# Mutating a minibinder against a PilZ domain-containing protein

The target was a PilZ domain-containing protein from unclassified Acidobacteriota.

Target sequence, possibly one domain of the protein: MPEPNRRSSERRRVPRIKVDFPVTVNWGRKQYKWRAEEFSEYGILLVAPQKELVGQEISIQLTLEPPDTPLALQGMVVYSIAAGLGVRFKNVSPQQQAILTHYVQERGIGIAKPSSTKGKQPSA

Starting binder: SERERIRRRIQDRADAFFDLLEEYGISEEEQGRLFKEGYEIMKERDPENESDYEKIFFEVKRRHQ

Predicted structure:
């Protein structure tokens, strides 16, 4: 039974959790105060209308809670649709990666175990 | 919702493009520039066209040698 046929798309299957916390985004000399709507160990979805940022590198400052864990991350804006900006993290240090993974595991169902639901309806 | 499904499809296309950049060893410094160029091509041709990831990737790669 060939069930695991993972390919280059495995990164897109990492759990995404719904969140609602503030983030500060810096791009050049501009600073934005937006909110995160989804979060994963490799990226973040921001509630933001700034379509011109797609393809741009940004810095993101946020604090994960609990416990208070400030992070300064770099990312690439990879899409914009409606009032959302999808950001893929880049240059994540091993220490930062561990923090991201831990946070998602703790928050995403207590153990990021999908409830056997096929992903027909991705969350907003 | 339909908008959420469209958003996920666009996200998957962008992630696929980055997966190709990494597979072909494009440096992190250049990934942003190549992605932006590829995104502009996708946007101009058809923002709903799902079938062109590899074609656009190789076109962008050829332009940068």
């Amino acid at each position: 039974m060939p069930e695991p046929n993972r390919r280059s798309s495995e990164r897109r299957r990492v759990p995404r959790i719904k969140v609602d916390f503030p983030v500060t985004v810096n791009w050049g000399r501009k600073q934005y105060k937006w909110r995160a709507e989804e979060f994963s160990e490799y990226g973040i979805l921001l509630v933001a209308p700034q379509k011109e940022l797609v393809g741009q590198e940004i810095s993101i400052q946020l604090t994960l809670e609990p416990p208070d864990t400030p992070l300064a991350l770099q990312g690439m804006v990879v899409y914009s649709i409606a009032a959302g900006l999808g950001v893929r993290f880049k240059n994540v240090s091993p220490q930062q990666q561990a923090i991201l993974t831990h946070y998602v595991q703790e928050r995403g169902i207590g153990i990021a175990k999908p409830s056997s639901t096929k992903g027909k309806q991705p969350s907003a | 919702s339909e908008r959420e499904r469209i958003r996920r499809r666009i996200q998957d296309r962008a992630d696929a493009f980055f997966d190709l950049l990494e597979e072909y060893g494009i440096s992190e410094e250049e990934q942003g520039r190549l992605f932006k160029e590829g995104y502009e091509i996708m946007k101009e041709r058809d923002p709903e066209n799902e079938s062109d990831y590899e074609k656009i990737f190789f076109e962008v790669k050829r332009r940068h040698q």

Every structure and every change in binding described here was predicted by computation, and none was measured.

## 1. Binder positions 3, 4 and 28

Arg3Pro + Glu4Gly + Glu28Lys scored level with the starting design, which remained the reference, the best design so far. Arg3 and Glu4, in the binder's first helix, had made no lasting target contact, and Glu28, in the second, had only grazed the target's Glu57, Lys90 and Asn91. There may have been little to lose, although the candidate could not be placed reliably on the target.

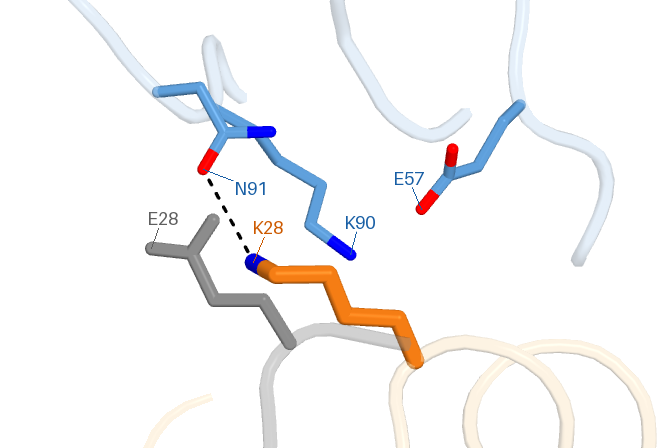
Glu28Lys near the target's Glu57, Lys90 and Asn91, with the old side chain gray, the new one orange and target residues blue. Only one of the repeated predictions is pictured each time, with dashes for its possible hydrogen bonds; the text follows the consensus of the predictions, so the two can differ.

## 2. Binder positions 4, 8 and 28

Glu4Lys + Arg8Phe + Glu28Phe scored below the reference. Arg8, in the first helix, had formed a salt bridge with the target's Glu38 while lying near the like-charged target Arg16. Phenylalanine cannot make that bridge, a plausible cost, but three simultaneous mutations and an uncertain pose left the cause open.

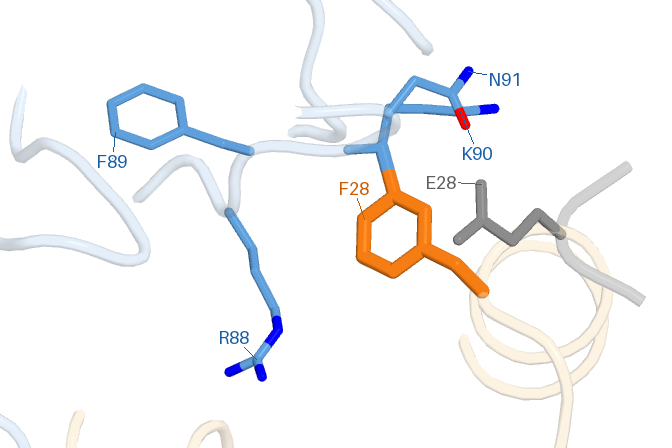
Glu28Phe beside the target's Arg88, Phe89, Lys90 and Asn91.

## 3. Binder positions 3, 7 and 36

Arg3Ile + Arg7Ile + Lys36His also fell below the reference. The binder's Arg7 had paired with the target's Glu38 and rested against its Leu45, Tyr79 and Ile81. Arginine suits such a mixed site because it carries a charge on a long, partly nonpolar stem. Losing it was the likeliest problem, since Arg3 and Lys36 had contributed little contact, but no dependable pose confirmed this.

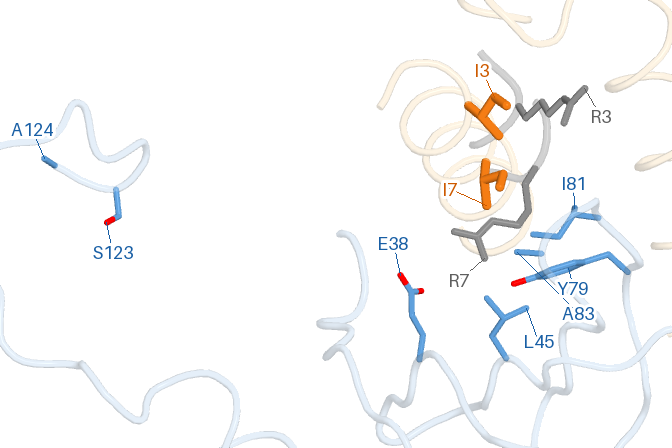
Arg7Ile and Arg3Ile, with target residues including Glu38, Leu45, Tyr79 and Ile81.

## 4. Binder positions 11, 18 and 35

Gln11Phe + Phe18Trp + Phe35Tyr scored about even with the reference and was not kept. Gln11 had touched the target's Arg16 and hydrogen-bonded to its Tyr79. Phe18, in the first helix, had covered the target's Met76, Val78 and Arg88, while Phe35, in the second, had lain against its Val54 and Val78. Keeping rings at 18 and 35 may have preserved that packing, though the new arrangement was uncertain.

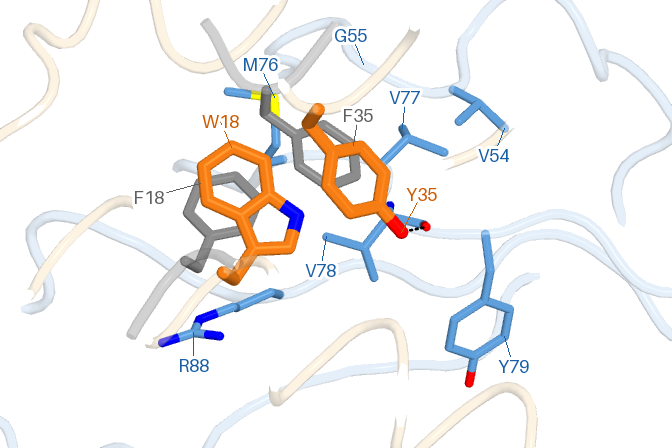
Phe35Tyr and Phe18Trp, with target residues including Val54, Met76, Val78 and Arg88.

## 5. Binder positions 15, 32 and 35

With Asp15Glu + Gly32Glu + Phe35Gln, the candidate scored below the reference. Asp15 had just reached the target's Arg16 and Arg88, and Gly32 its Gly55 and Met76. Glutamate at 32 might have crowded that surface, and glutamine at 35 offered a polar amide where a ring had met two valines. The model gave no trustworthy pose to distinguish these explanations.

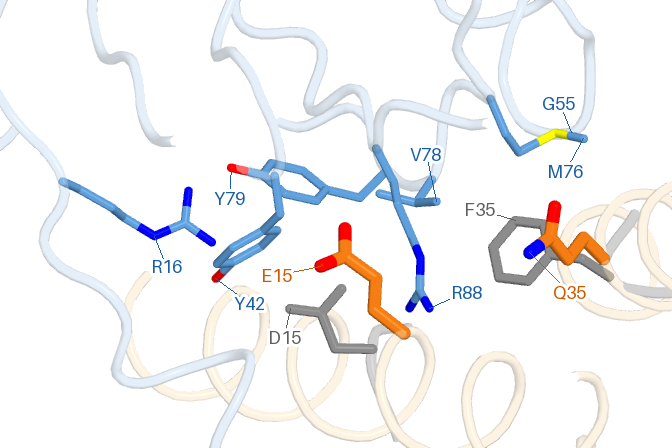
Asp15Glu and Phe35Gln laid onto the earlier design's pose, with target residues including Arg16, Met76, Val78 and Arg88.

## 6. Binder position 22

Glu22Tyr scored on a par with the reference, which stayed in place. Glu22, in the first helix, had formed salt bridges with the target's Arg11 and Arg88, whereas tyrosine only brushed Arg11. The binder shifted, and its Glu28 gained a hydrogen bond to the backbone of the target's Asn91. Either the bridges were worth little or the rearrangement made up for them.

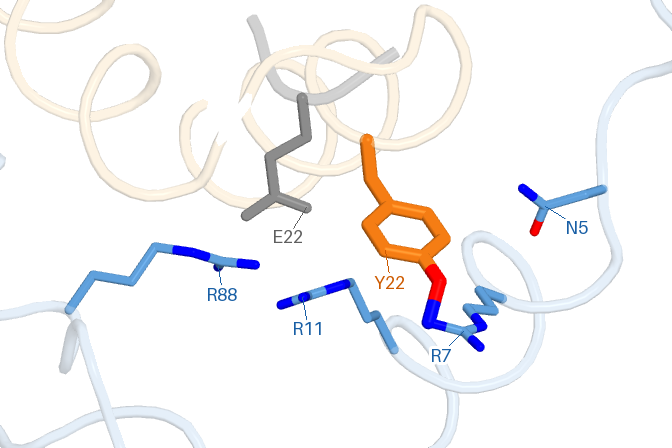
Glu22Tyr with the target's Asn5, Arg7, Arg11 and Arg88.

## 7. Binder positions 4, 15 and 35

Glu4Met + Asp15Trp + Phe35Asp came in below the reference. Position 15 exchanged a small acid near two target arginines for a bulky ring, and position 35 acquired a charge where it had faced valines. Burying a carboxylate without a partner is generally costly. Either mutation could have hurt, and the candidate's placement was unresolved.

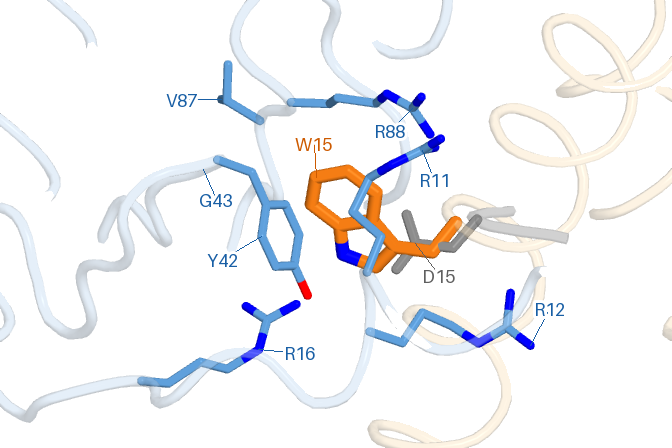
Asp15Trp laid onto the earlier design's pose, with target residues including Arg11, Arg12, Arg16 and Arg88.

## 8. Binder positions 4, 18 and 35

Glu4His + Phe18Leu + Phe35Gln scored below the reference. Both phenylalanines that had packed against the target's Val78 were replaced, one by a smaller hydrocarbon and the other by a polar side chain. Poorer coverage of this nonpolar patch was a reasonable inference, but the new contacts could not be established, and leucine was not tested alone.

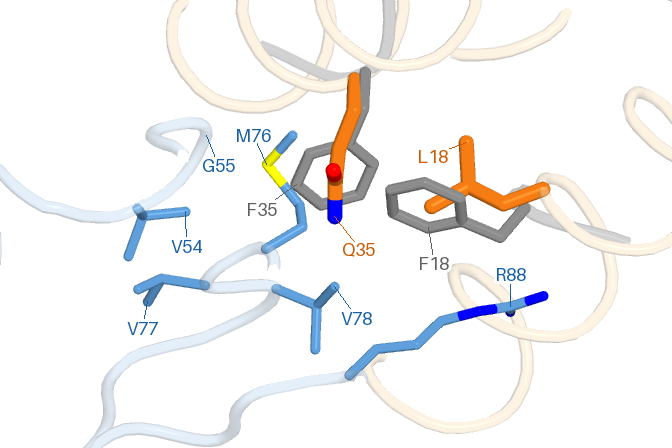
Phe35Gln and Phe18Leu laid onto the earlier design's pose, with target residues including Val54, Met76, Val78 and Arg88.

## 9. Binder position 18

Phe18Glu by itself scored below the reference. Glutamate could in principle pair with the target's Arg88, but it is a poor substitute for a ring against the target's Met76 and Val78. Although no convincing pose emerged, this single mutation suggested that nonpolar bulk mattered more here than an opposite charge.

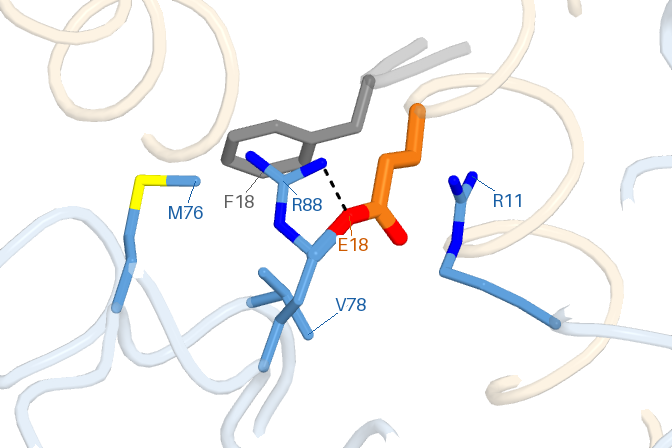
Phe18Glu with the target's Arg11, Met76, Val78 and Arg88.

## 10. Binder position 35

Phe35Lys likewise scored below the reference. Lysine has a nonpolar stem, but its charged tip would find no partner in the target's Val54 or Val78. The pose was again uncertain, yet the isolated mutation supported what the glutamine and aspartate candidates had hinted: this position seemed to need a largely hydrophobic side chain.

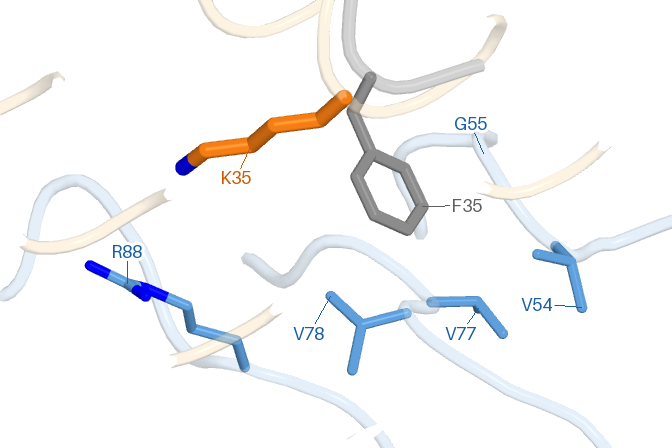
Phe35Lys laid onto the earlier design's pose, with the target's Val54, Gly55, Val77, Val78 and Arg88.

## 11. Binder positions 7, 14 and 22

Arg7Val + Ala14Lys + Glu22Leu ended below the reference. Valine could not retain the salt bridge to the target's Glu38, nor leucine those to its Arg11 and Arg88. Lysine also needed far more room than Ala14, which had sat against the target's Val78. Position 22 had already tolerated losing its charge, so suspicion fell on 7 and 14, without a reliable structure to decide.

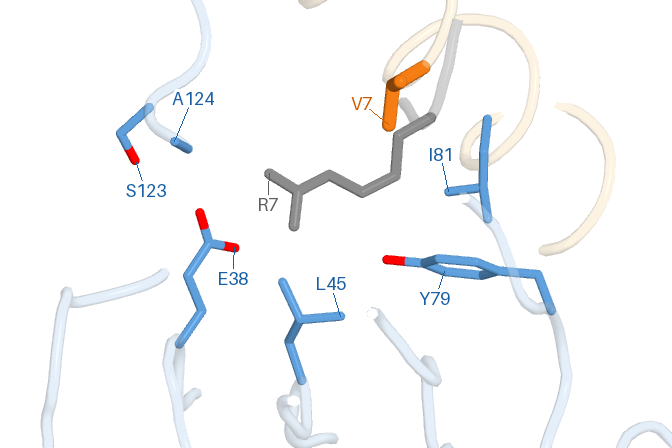
Arg7Val laid onto the earlier design's pose, with target residues including Glu38, Leu45, Tyr79 and Ile81.

## 12. Binder position 4

Glu4Phe scored about the same as the reference and was set aside. Neither side chain kept up any contact with the target. A large hydrophobic group presumably added nothing because it had no surface to cover.

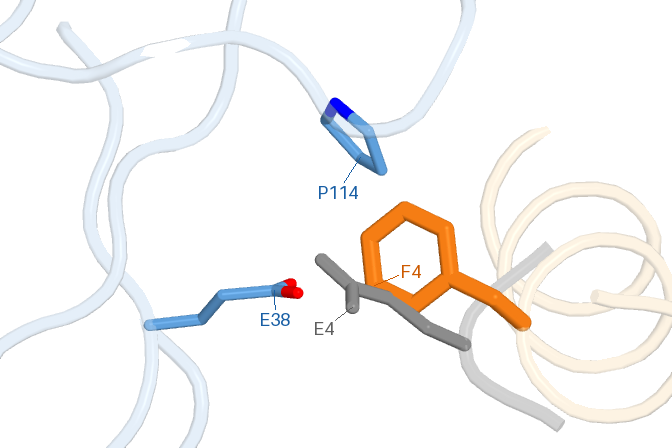
Glu4Phe with the target's Glu38 and Pro114, the old binder laid onto the new pose.

## 13. Binder position 14

Ala14Gly scored far above the reference and replaced it. Alanine, in the first helix, had pressed against the target's Val78, which glycine scarcely touched. The binder moved, and its Glu22 lost the salt bridge to the target's Arg88.

These losses did not explain the gain. One inference was that the methyl group had acted as a wedge, and that removing it let the helices settle better on the target. Glycine usually destabilizes a helix, so the improved fit would have had to outweigh that cost.

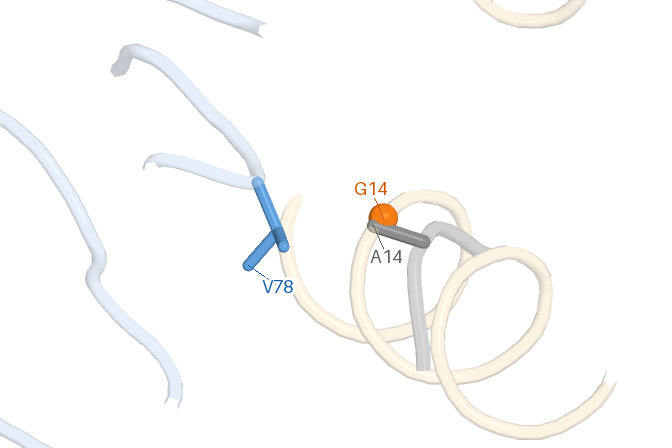
Ala14Gly next to the target's Val78.

## 14. Binder positions 28, 35 and 50

Added to the Gly14 design, Glu28Ser + Phe35Met + Glu50Gln scored far above that reference, and all three mutations were carried forward. In the shifted pose, Glu28 had hydrogen-bonded to the target's Asn91 but lain near its like-charged Glu57. Serine gave up both the bond and the repulsion, only skimming the target's Glu57 and Lys90. Met35 covered the same target residues as the phenylalanine now had, Gly55, Met76 and Val78, perhaps fitting them better through its flexibility. Position 50, in a loop, had no persistent target contact before or after.

Elsewhere, the binder's Arg7 gained a salt bridge to the target's Glu37, and its Arg8 and Gln11 gained a salt bridge and a hydrogen bond, respectively, to the target's Glu38. The binder's Lys36 stopped packing against the target's Gly55. No single mutation could be credited.

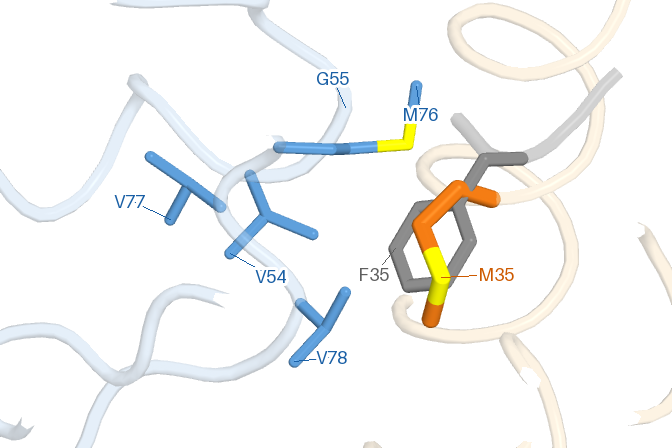
Phe35Met with the target's Val54, Gly55, Met76, Val77 and Val78.

## 15. Binder position 39

Tyr39Phe scored level with the new reference and was not adopted. Tyr39, in the second helix, had packed against the target's Val54 and Tyr79 and hydrogen-bonded to the backbone of its Ser80. Phenylalanine lost the bond but touched all three residues, suggesting that the ring supplied most of the benefit.

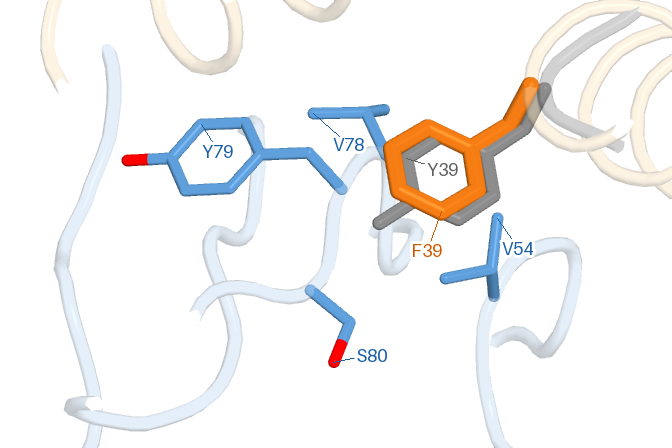
Tyr39Phe with the target's Val54, Val78, Tyr79 and Ser80.

## 16. Binder positions 11, 12 and 35

Gln11Glu + Asp12Glu + Met35Ile scored below the reference, which was retained. Gln11 had hydrogen-bonded to the target's Glu38 and Tyr79. Glutamate kept the packing on the target's Tyr79 and Ile81 but lost both bonds and put a negative charge beside Glu38. Glu12 dropped the salt bridge that Asp12 had made with the target's Arg16, while Ile35 contacted the same residues as methionine.

The binder's Arg8 also lost its bridge to the target's Glu38, and its Phe18 lost contact with the target's Lys90. New contacts, from the binder's Glu22 and Ser28 to Lys90 and from its Ile10 to Tyr79, apparently did not compensate. A disrupted polar network was the likeliest cause, though the mutations were not separated.

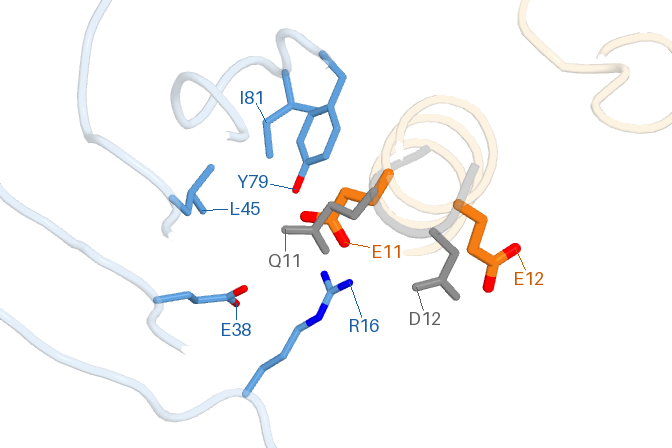
Gln11Glu and Asp12Glu with the target's Arg16, Glu38, Leu45, Tyr79 and Ile81.

## What the predictions favored

The best design was candidate 14, carrying Ala14Gly + Glu28Ser + Phe35Met + Glu50Gln. It scored far above the start, with a confidently modelled interface.

Final binder: SERERIRRRIQDRGDAFFDLLEEYGISSEEQGRLMKEGYEIMKERDPENQSDYEKIFFEVKRRHQ

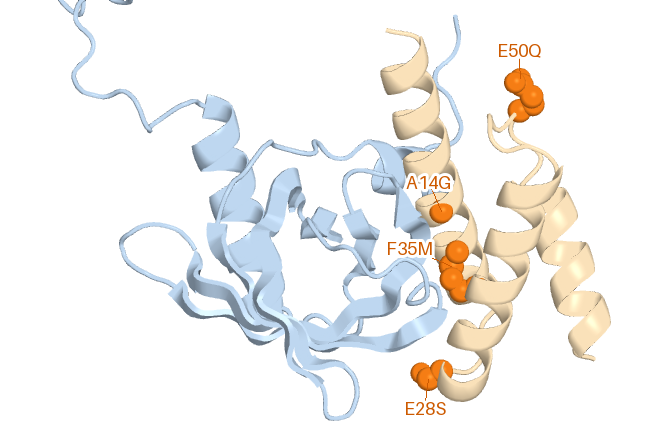
The final complex, with the target pale blue, the binder pale orange and the side chains that differ from the start as orange spheres.

The predictions favored hydrophobic cover for the target's Met76 and Val78, supplied by a ring at binder position 18 and methionine at 35, with glycine at 14 apparently leaving room. A ring at 39 lay against the target's Val54 and Tyr79, and the binder's Ile10 met its Ile81.

Around this core, the favored design matched the target's charges. The binder's Arg7 paired with the target's Glu37 and Glu38, and Arg8 and neutral Gln11 also engaged Glu38. The binder's Asp12, Asp15 and Asp19 between them paired with the target's Arg16 and Arg88, and its Gln31 hydrogen-bonded to the target's Lys90.

The clearest things to avoid were glutamate at binder position 18 and lysine at 35. Combined mutations also argued, less firmly, against other strongly polar residues at 35, removing the arginines at 7 and 8, bulk at 14, and acids facing the target's Glu38 or Glu57.